Engineer: The target is 8-oxo-dGTP diphosphatase from Francisellaceae.

Target sequence: MIKASIGIILNEERSKVYLSLRQAHQTYSGFWEFPGGKVEENESYEECIKREIFEEVGIIAQELELLEKKDYINKYNIHIFLEFYLITKYEGLPKAKEGQKLKLVNIYDLNKYNILPASESVIEKLIKLNKQI

Starting nanobody, numbered sequentially along the chain: EVQLQESGGGLVQAGGSLRLSCAASGRTSSVKYMGWFRQAPGKEREFVAEIRLKSGSTYYADSVKGRFTISRDNAKNTVYLQMNSLKPEDTAVYYCAAWRTWSWLIDYWGQGTQVTVSS

The predicted pose of the binder on its target:
């Protein structure tokens, strides 16, 4: 059973999120993605995303909110059980630590970006939540 | 960028074993996972095995569980696929792959190495 955790890093005002651009030679070149990774043995979904975010963008996540759980089937017919977390409080400034192009994007503009398929369902949720803030 | 060089393919009788190697060079700090995919004639490329480079955690396709073992040597930036109890249906071109996402969205491919299992 494959489990993965995905983090949606908000700015302080909760009006913007960080995205990474996939490069020219990568699958889905030109698409944008949220940070995340596979849950390791003896690790929770929350522990996983805290570890991945520190590795990828150099922040220490302090407050997380579960946004969505879903079963995602990739193009190789592998089921991946996903949890998406809002990262609402953290230490440090997000920096691209893995050579990615990191961009802070207004939530109302997310529909203008080509987001990887696994994350499409959370875009609508993010927009709805931002209207209530 | 990352370059991947496979080796170790060949012809083997059913029940036999082969060991594939994949050496990575270039900007290897940009990838989290390495692994193997395979493509038989007339079929789509399919997942075989992966390893997370930092932790050594592994995952296998059901068709190869218990027969194949992926491992790594981080000092050499190399991963290995030990293939035991080979079957004719394991015949394929085996591709080394490297990527950073959990969803098997591959960033780099090797050129491939032929594995042929005769009955």
């Amino acid at each position: 059973m494959i489990k993965a955790s995905i983090g949606i890093i908000l700015n302080e005002e909760r009006s913007k999120v960080y995205l990474s651009l996939r490069q020219a030679h990568q699958t889905y070149s030109g698409f944008w993605e949220f940070p995340g990774g596979k849950v390791e043995e003896n690790e929770s979904y929350e522990e996983c995303i805290k570890r991945e975010i520190f590795e990828e963008v150099g922040i220490i996540a302090q407050e997380l909110e579960l946004l969505e759980k879903k079963d995602y089937i990739n193009k190789y017919n592998i089921h991946i059980f996903l949890e998406f977390y809002l990262i609402t409080k953290y230490e440090g400034l997000p920096k691209a630590k893995e050579g990615q192009k990191l961009k802070l994007v207004n939530i109302y503009d997310l529909n203008k970006y080509n987001i990887l398929p696994a994350s499409e369902s959370v875009i609508e949720k993010l927009i709805k939540l931002n209207k209530q803030i | 960028e990352v370059q991947l060089q496979e080796s170790g393919g060949g012809l083997v009788q059913a029940g036999g074993s082969l060991r594939l190697s994949c050496a990575a060079s270039g900007r290897t700090s940009s990838v989290k996972y390495m692994g193997w995919f395979r493509q038989a004639p007339g079929k789509e490329r399919e997942f075989v095995a992966e390893i997370r480079l930092k932790s050594g955690s592994t995952y296998y396709a059901d068709s190869v569980k218990g027969r194949f073992t992926i491992s790594r040597d981080n000092a050499k930036n190399t991963v290995y696929l030990q293939m035991n109890s080979l079957k004719p249906e394991d015949t394929a071109v085996y591709y080394c792959a490297a990527w950073r996402t959990w969803s098997w969205l591959i960033d780099y491919w090797g050129q491939g190495t032929q594995v042929t299992v005769s009955s």

Analyst: All structures here are models, and every effect on binding is a computed estimate that no experiment has checked.

Engineer: What does K32N do in the binder's CDR1?

Analyst: Computed binding goes down sharply. Lys32 forms salt bridges with the target's helical Glu52 and Glu56, which a short, neutral asparagine cannot do. Lost charge pairing is a plausible cause, but the variant yields no reliable bound model to inspect.

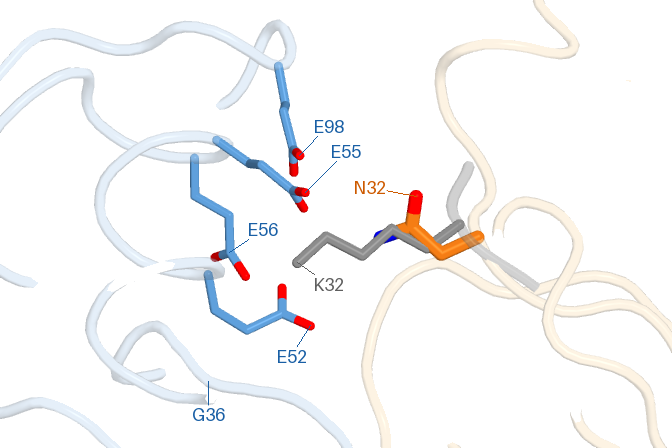
K32N is shown with the old side chain gray, the new one orange, and target residues including Glu52, Glu56 and Glu98 blue. In every panel, a dashed line is a polar contact in that particular model; the discussion ignores those that don't recur across predictions.

Engineer: And E50D in CDR2?

Analyst: Predicted binding is essentially unchanged. Glu50 rests against target Lys38 and pairs with its charge, while the shorter aspartate keeps only the salt bridge. That packing seems dispensable, and the starting design remains the baseline.

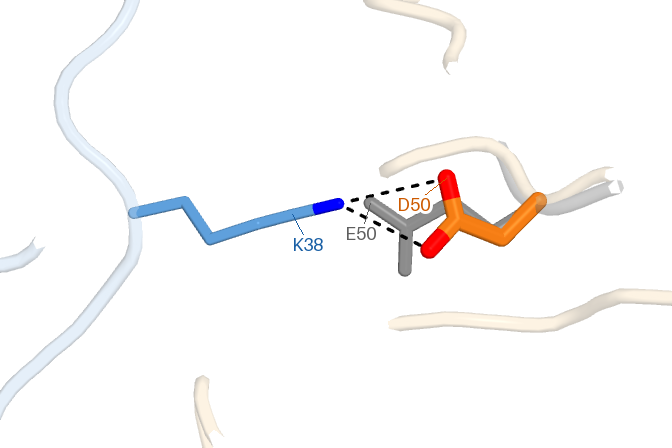
E50D is shown beside target Lys38.

Engineer: What about S55R/S103D, spanning CDR2 and CDR3?

Analyst: The pair is expected to help and becomes the baseline. Ser55 hydrogen-bonds to target Glu40, whereas the longer Arg55 lies against both Glu40 and Arg51, despite sharing the latter's charge. Binder position 103 only grazes the target with either side chain. Elsewhere, binder Arg100 gains bonds to target Glu98 and Gln100, while a few other contacts drop away. Neither substitution can be credited alone.

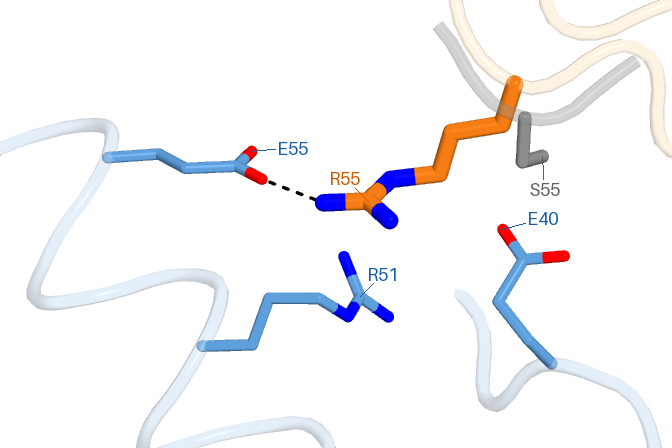
S55R is shown with target Glu40, Arg51 and Glu55.

Engineer: How does Y33R in CDR1 compare with that baseline?

Analyst: It comes out about level in the predictions and is not kept. Tyr33 leans on target Lys38, while arginine finds no lasting partner. New hydrogen bonds from binder Thr101 to target Arg22 and Glu33 may offset the loss.

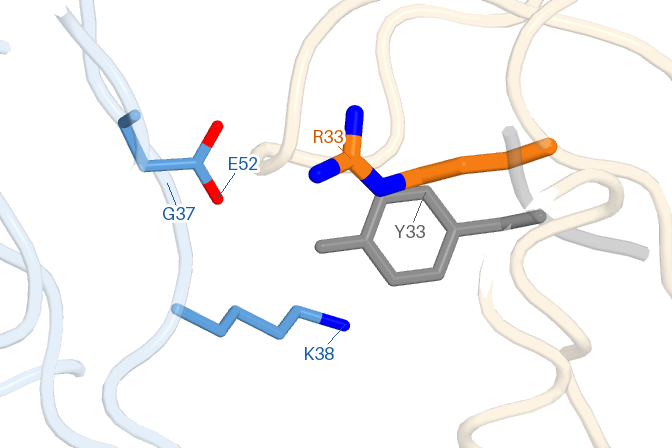
Y33R is shown near target Gly37, Lys38 and Glu52.

Engineer: And Y33F/R55S?

Analyst: The predicted effect is negative. Phenylalanine preserves the ring contact with target Lys38, but Ser55 gives up arginine's packing against target Glu40 and Arg51. This suggests that Arg55 is useful, though the round does not separate its loss from that of the tyrosine hydroxyl.

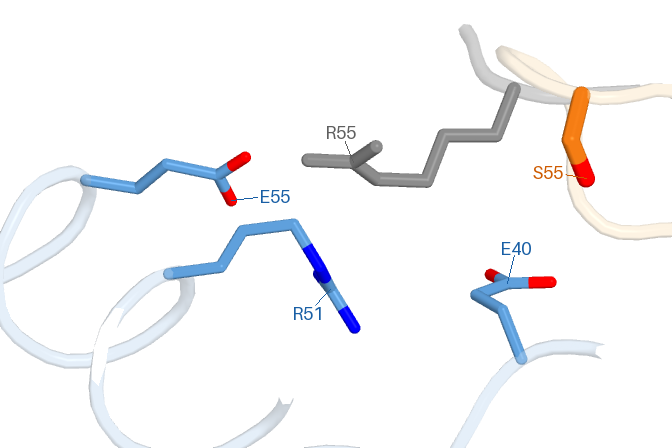
R55S is shown with target Glu40, Arg51 and Glu55.

Engineer: What happens with S30N/S57T?

Analyst: Computed binding holds steady, so the baseline stays. Asn30 in CDR1 reaches target His25, where serine has no stable contact, while Thr57 in CDR2 loses serine's hydrogen bond to target Glu40. The two changes may cancel, or both may matter little.

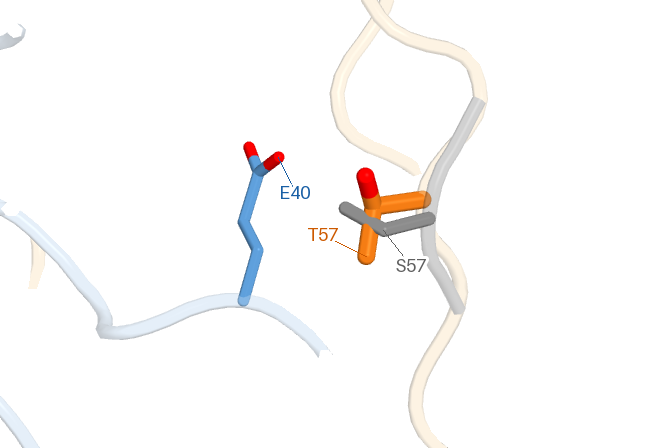
S57T is shown next to target Glu40.

Engineer: What about Y59R in CDR2?

Analyst: That variant is predicted to bind much more weakly. Both side chains touch target Ile2, but arginine brings a positive charge close to target Lys38, and repulsion is a likely cost. Binder Phe47 and Trp104 also lose their respective contacts with Ile78 and Ile80 on a target strand.

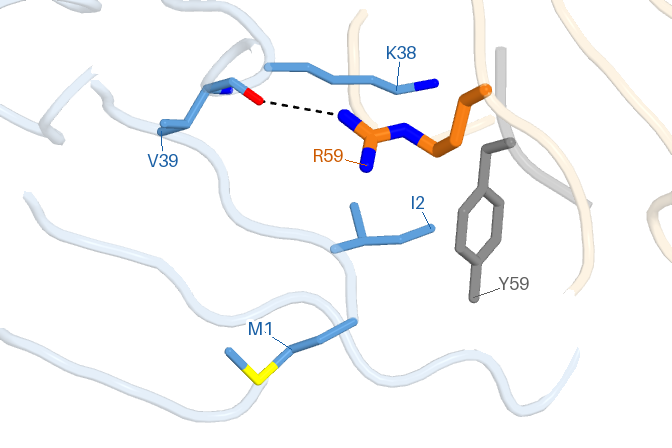
Y59R is shown among target Met1, Ile2, Lys38 and Val39.

Engineer: How does W102K/I106P in CDR3 fare?

Analyst: It is expected to hurt badly. Trp102 occupies a largely nonpolar pocket that includes target Ala4, Ile6, Ile80, Leu82 and Ala118, while the backbone of Ile106 hydrogen-bonds to target Thr27. Lysine could bury a charge and proline could disturb that backbone, but no dependable model of the complex emerges, and this round cannot divide the blame.

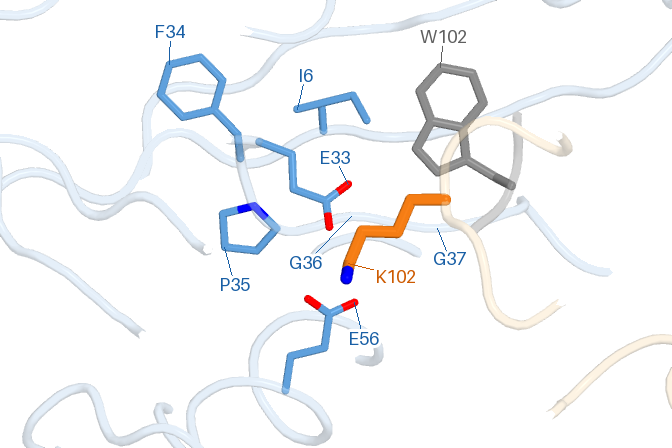
W102K is shown with target residues including Ile6, Glu33, Gly36 and Gly37.

Engineer: And S57D/R100P?

Analyst: Computed binding goes down. Asp57 replaces a hydrogen bond to target Glu40 with a meeting of negative charges. In CDR3, Pro100 forfeits arginine's salt bridges to target Glu33 and Glu98 and its hydrogen bond to Gln100. Either substitution could account for the decline.

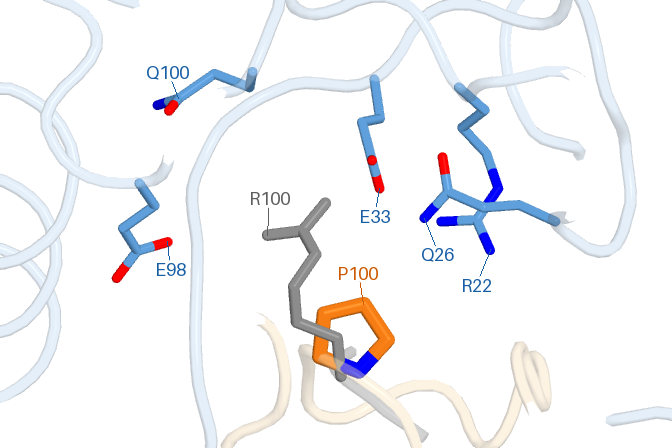
R100P is shown with target Arg22, Gln26, Glu33, Glu98 and Gln100.

Engineer: What does W102D do alone?

Analyst: Its predicted effect is strongly negative. Aspartate hydrogen-bonds to the target backbone at Gly37 and Lys38, but loses tryptophan's reach to Ile6, Ile80, Leu82 and Ala118. Those bonds apparently cannot repay the cost of a small, charged group in a greasy pocket.

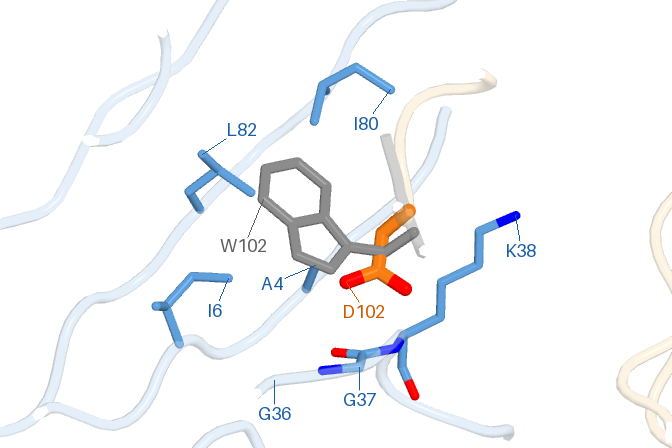
W102D is shown with target residues including Ile6, Gly37, Lys38, Ile80 and Leu82.

Engineer: Back in CDR2, what about R52N?

Analyst: This variant is predicted to bind more tightly and becomes the baseline. Arg52 makes salt bridges with target Glu40, Glu52 and Glu55, but sits near the positive Arg51. Asn52 merely brushes Glu40, and binder Lys54 picks up a salt bridge to Glu55. Relief from crowded positive charges may outweigh the lost pairings.

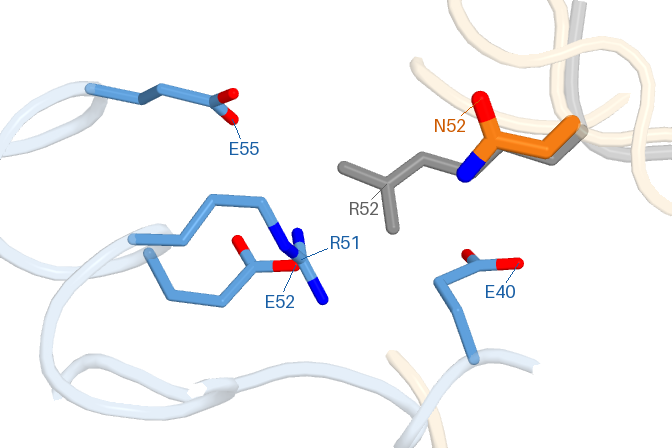
R52N is shown with target Glu40, Arg51, Glu52 and Glu55.

Engineer: And W102H on that background?

Analyst: Computed binding falls steeply. Of tryptophan's pocket contacts, histidine retains only target Ile6 and Gly37. Its smaller, more polar ring seems a poor match, and new polar contacts elsewhere do not rescue it.

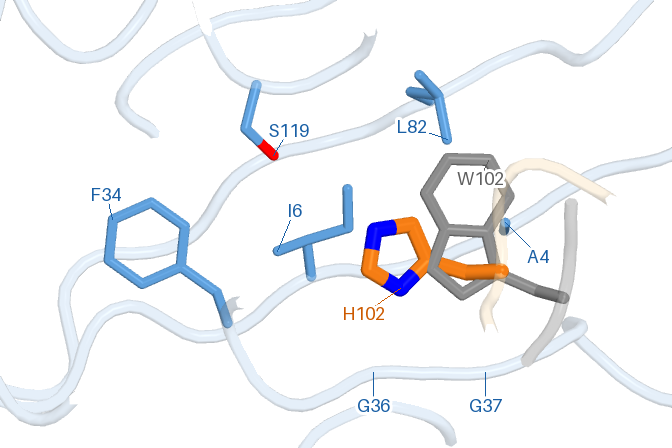
W102H is shown with target residues including Ala4, Ile6, Gly37 and Leu82.

Engineer: What about W102I?

Analyst: Predicted binding is about the same, and the baseline keeps tryptophan. Isoleucine no longer reaches target Ile6, Gly36 or Ala118, but still fits against Ala4, Gly37, Lys38, Ile80 and Leu82. Set beside histidine and aspartate, it suggests that hydrophobic character matters more here than an aromatic ring.

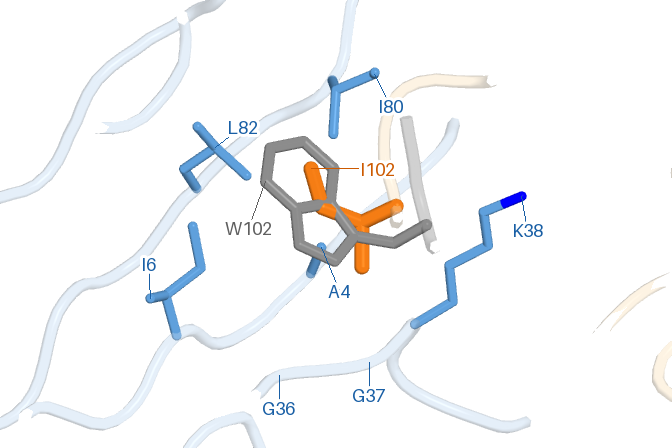
W102I is shown with target residues including Ala4, Lys38, Ile80 and Leu82.

Engineer: What does W104I do, further along CDR3?

Analyst: It is expected to help, and it joins the baseline. Trp104 touches target Ile2, Lys38, Tyr76, Ile78 and Ile80, whereas Ile104 keeps just Tyr76. Meanwhile, binder Asn52 gains a hydrogen bond to target Glu40, and binder Tyr59 reaches target Met1. Less bulk may let CDR2 settle, but the contacts at position 104 do not themselves explain the gain.

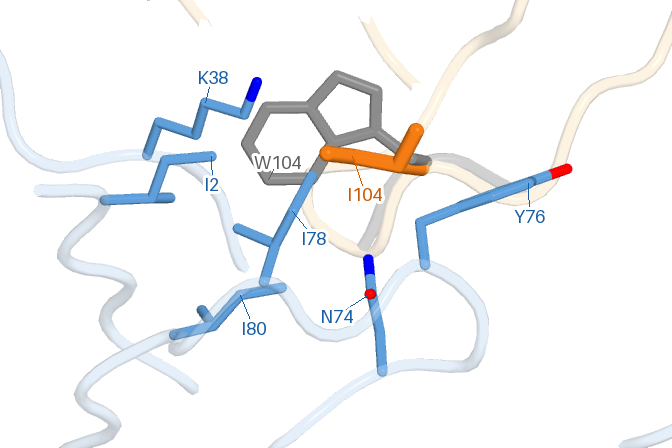
W104I is shown with target Ile2, Lys38, Asn74, Tyr76, Ile78 and Ile80.

Engineer: And W102K by itself?

Analyst: The predicted effect is large and negative, so the baseline stands. Lysine still lies along target Ala4 and Ile6 and hydrogen-bonds to the backbone of Phe34, but loses Lys38, Ile80, Leu82 and Ala118. The drop occurs without I106P, and with the aspartate result it suggests that this pocket disfavors either charge.

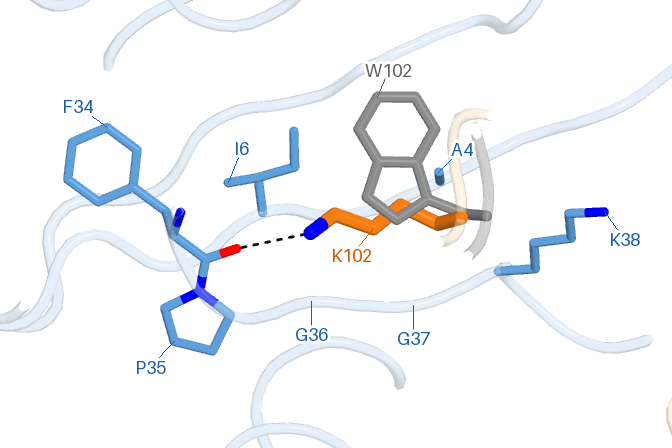
W102K is shown with target residues including Ala4, Ile6, Phe34, Gly36 and Gly37.

Engineer: Which design comes out best overall?

Analyst: The one carrying R52N/S55R/S103D/W104I, which is predicted to bind much more tightly than the start and has a confidently modeled interface.

Its sequence is: EVQLQESGGGLVQAGGSLRLSCAASGRTSSVKYMGWFRQAPGKEREFVAEINLKRGSTYYADSVKGRFTISRDNAKNTVYLQMNSLKPEDTAVYYCAAWRTWDILIDYWGQGTQVTVSS

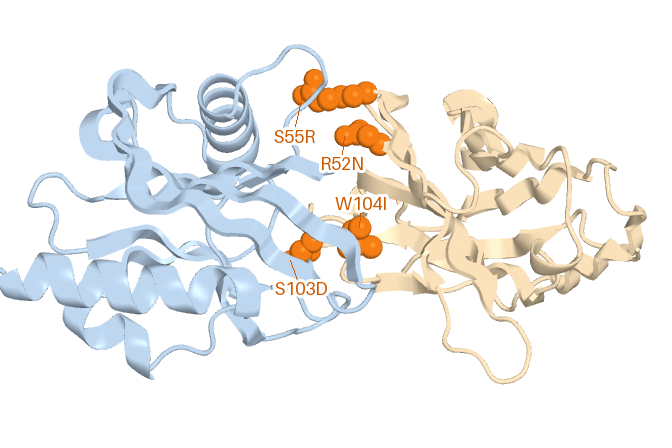
The final complex is shown with the target pale blue, the binder pale orange, and the side chains that differ from the start as orange spheres.

Engineer: So what does this target want from a binder?

Analyst: The predictions favor a hydrophobic side chain at binder position 102, tryptophan or isoleucine, reaching target Ile80 and Leu82. They also favor Tyr59 against the target's N-terminus, and Lys32 facing its acidic residues. Arg100 probably contributes too, though it is never changed alone. In the final model, both Lys32 and Arg100 pair with target Glu98.

Around target Glu40 and Arg51, the preferred binder has a neutral asparagine at 52 and arginine at 55, the latter supported only by paired substitutions. At 104, isoleucine is preferred to tryptophan, while 33 and 50 tolerate the single substitutions tried.

The predictions argue against charged residues or histidine at 102, arginine at 59, asparagine at 32, and Asp57 combined with Pro100. They also caution against judging a side chain by how much it touches, since at both 52 and 104 a smaller residue with fewer contacts raises computed binding.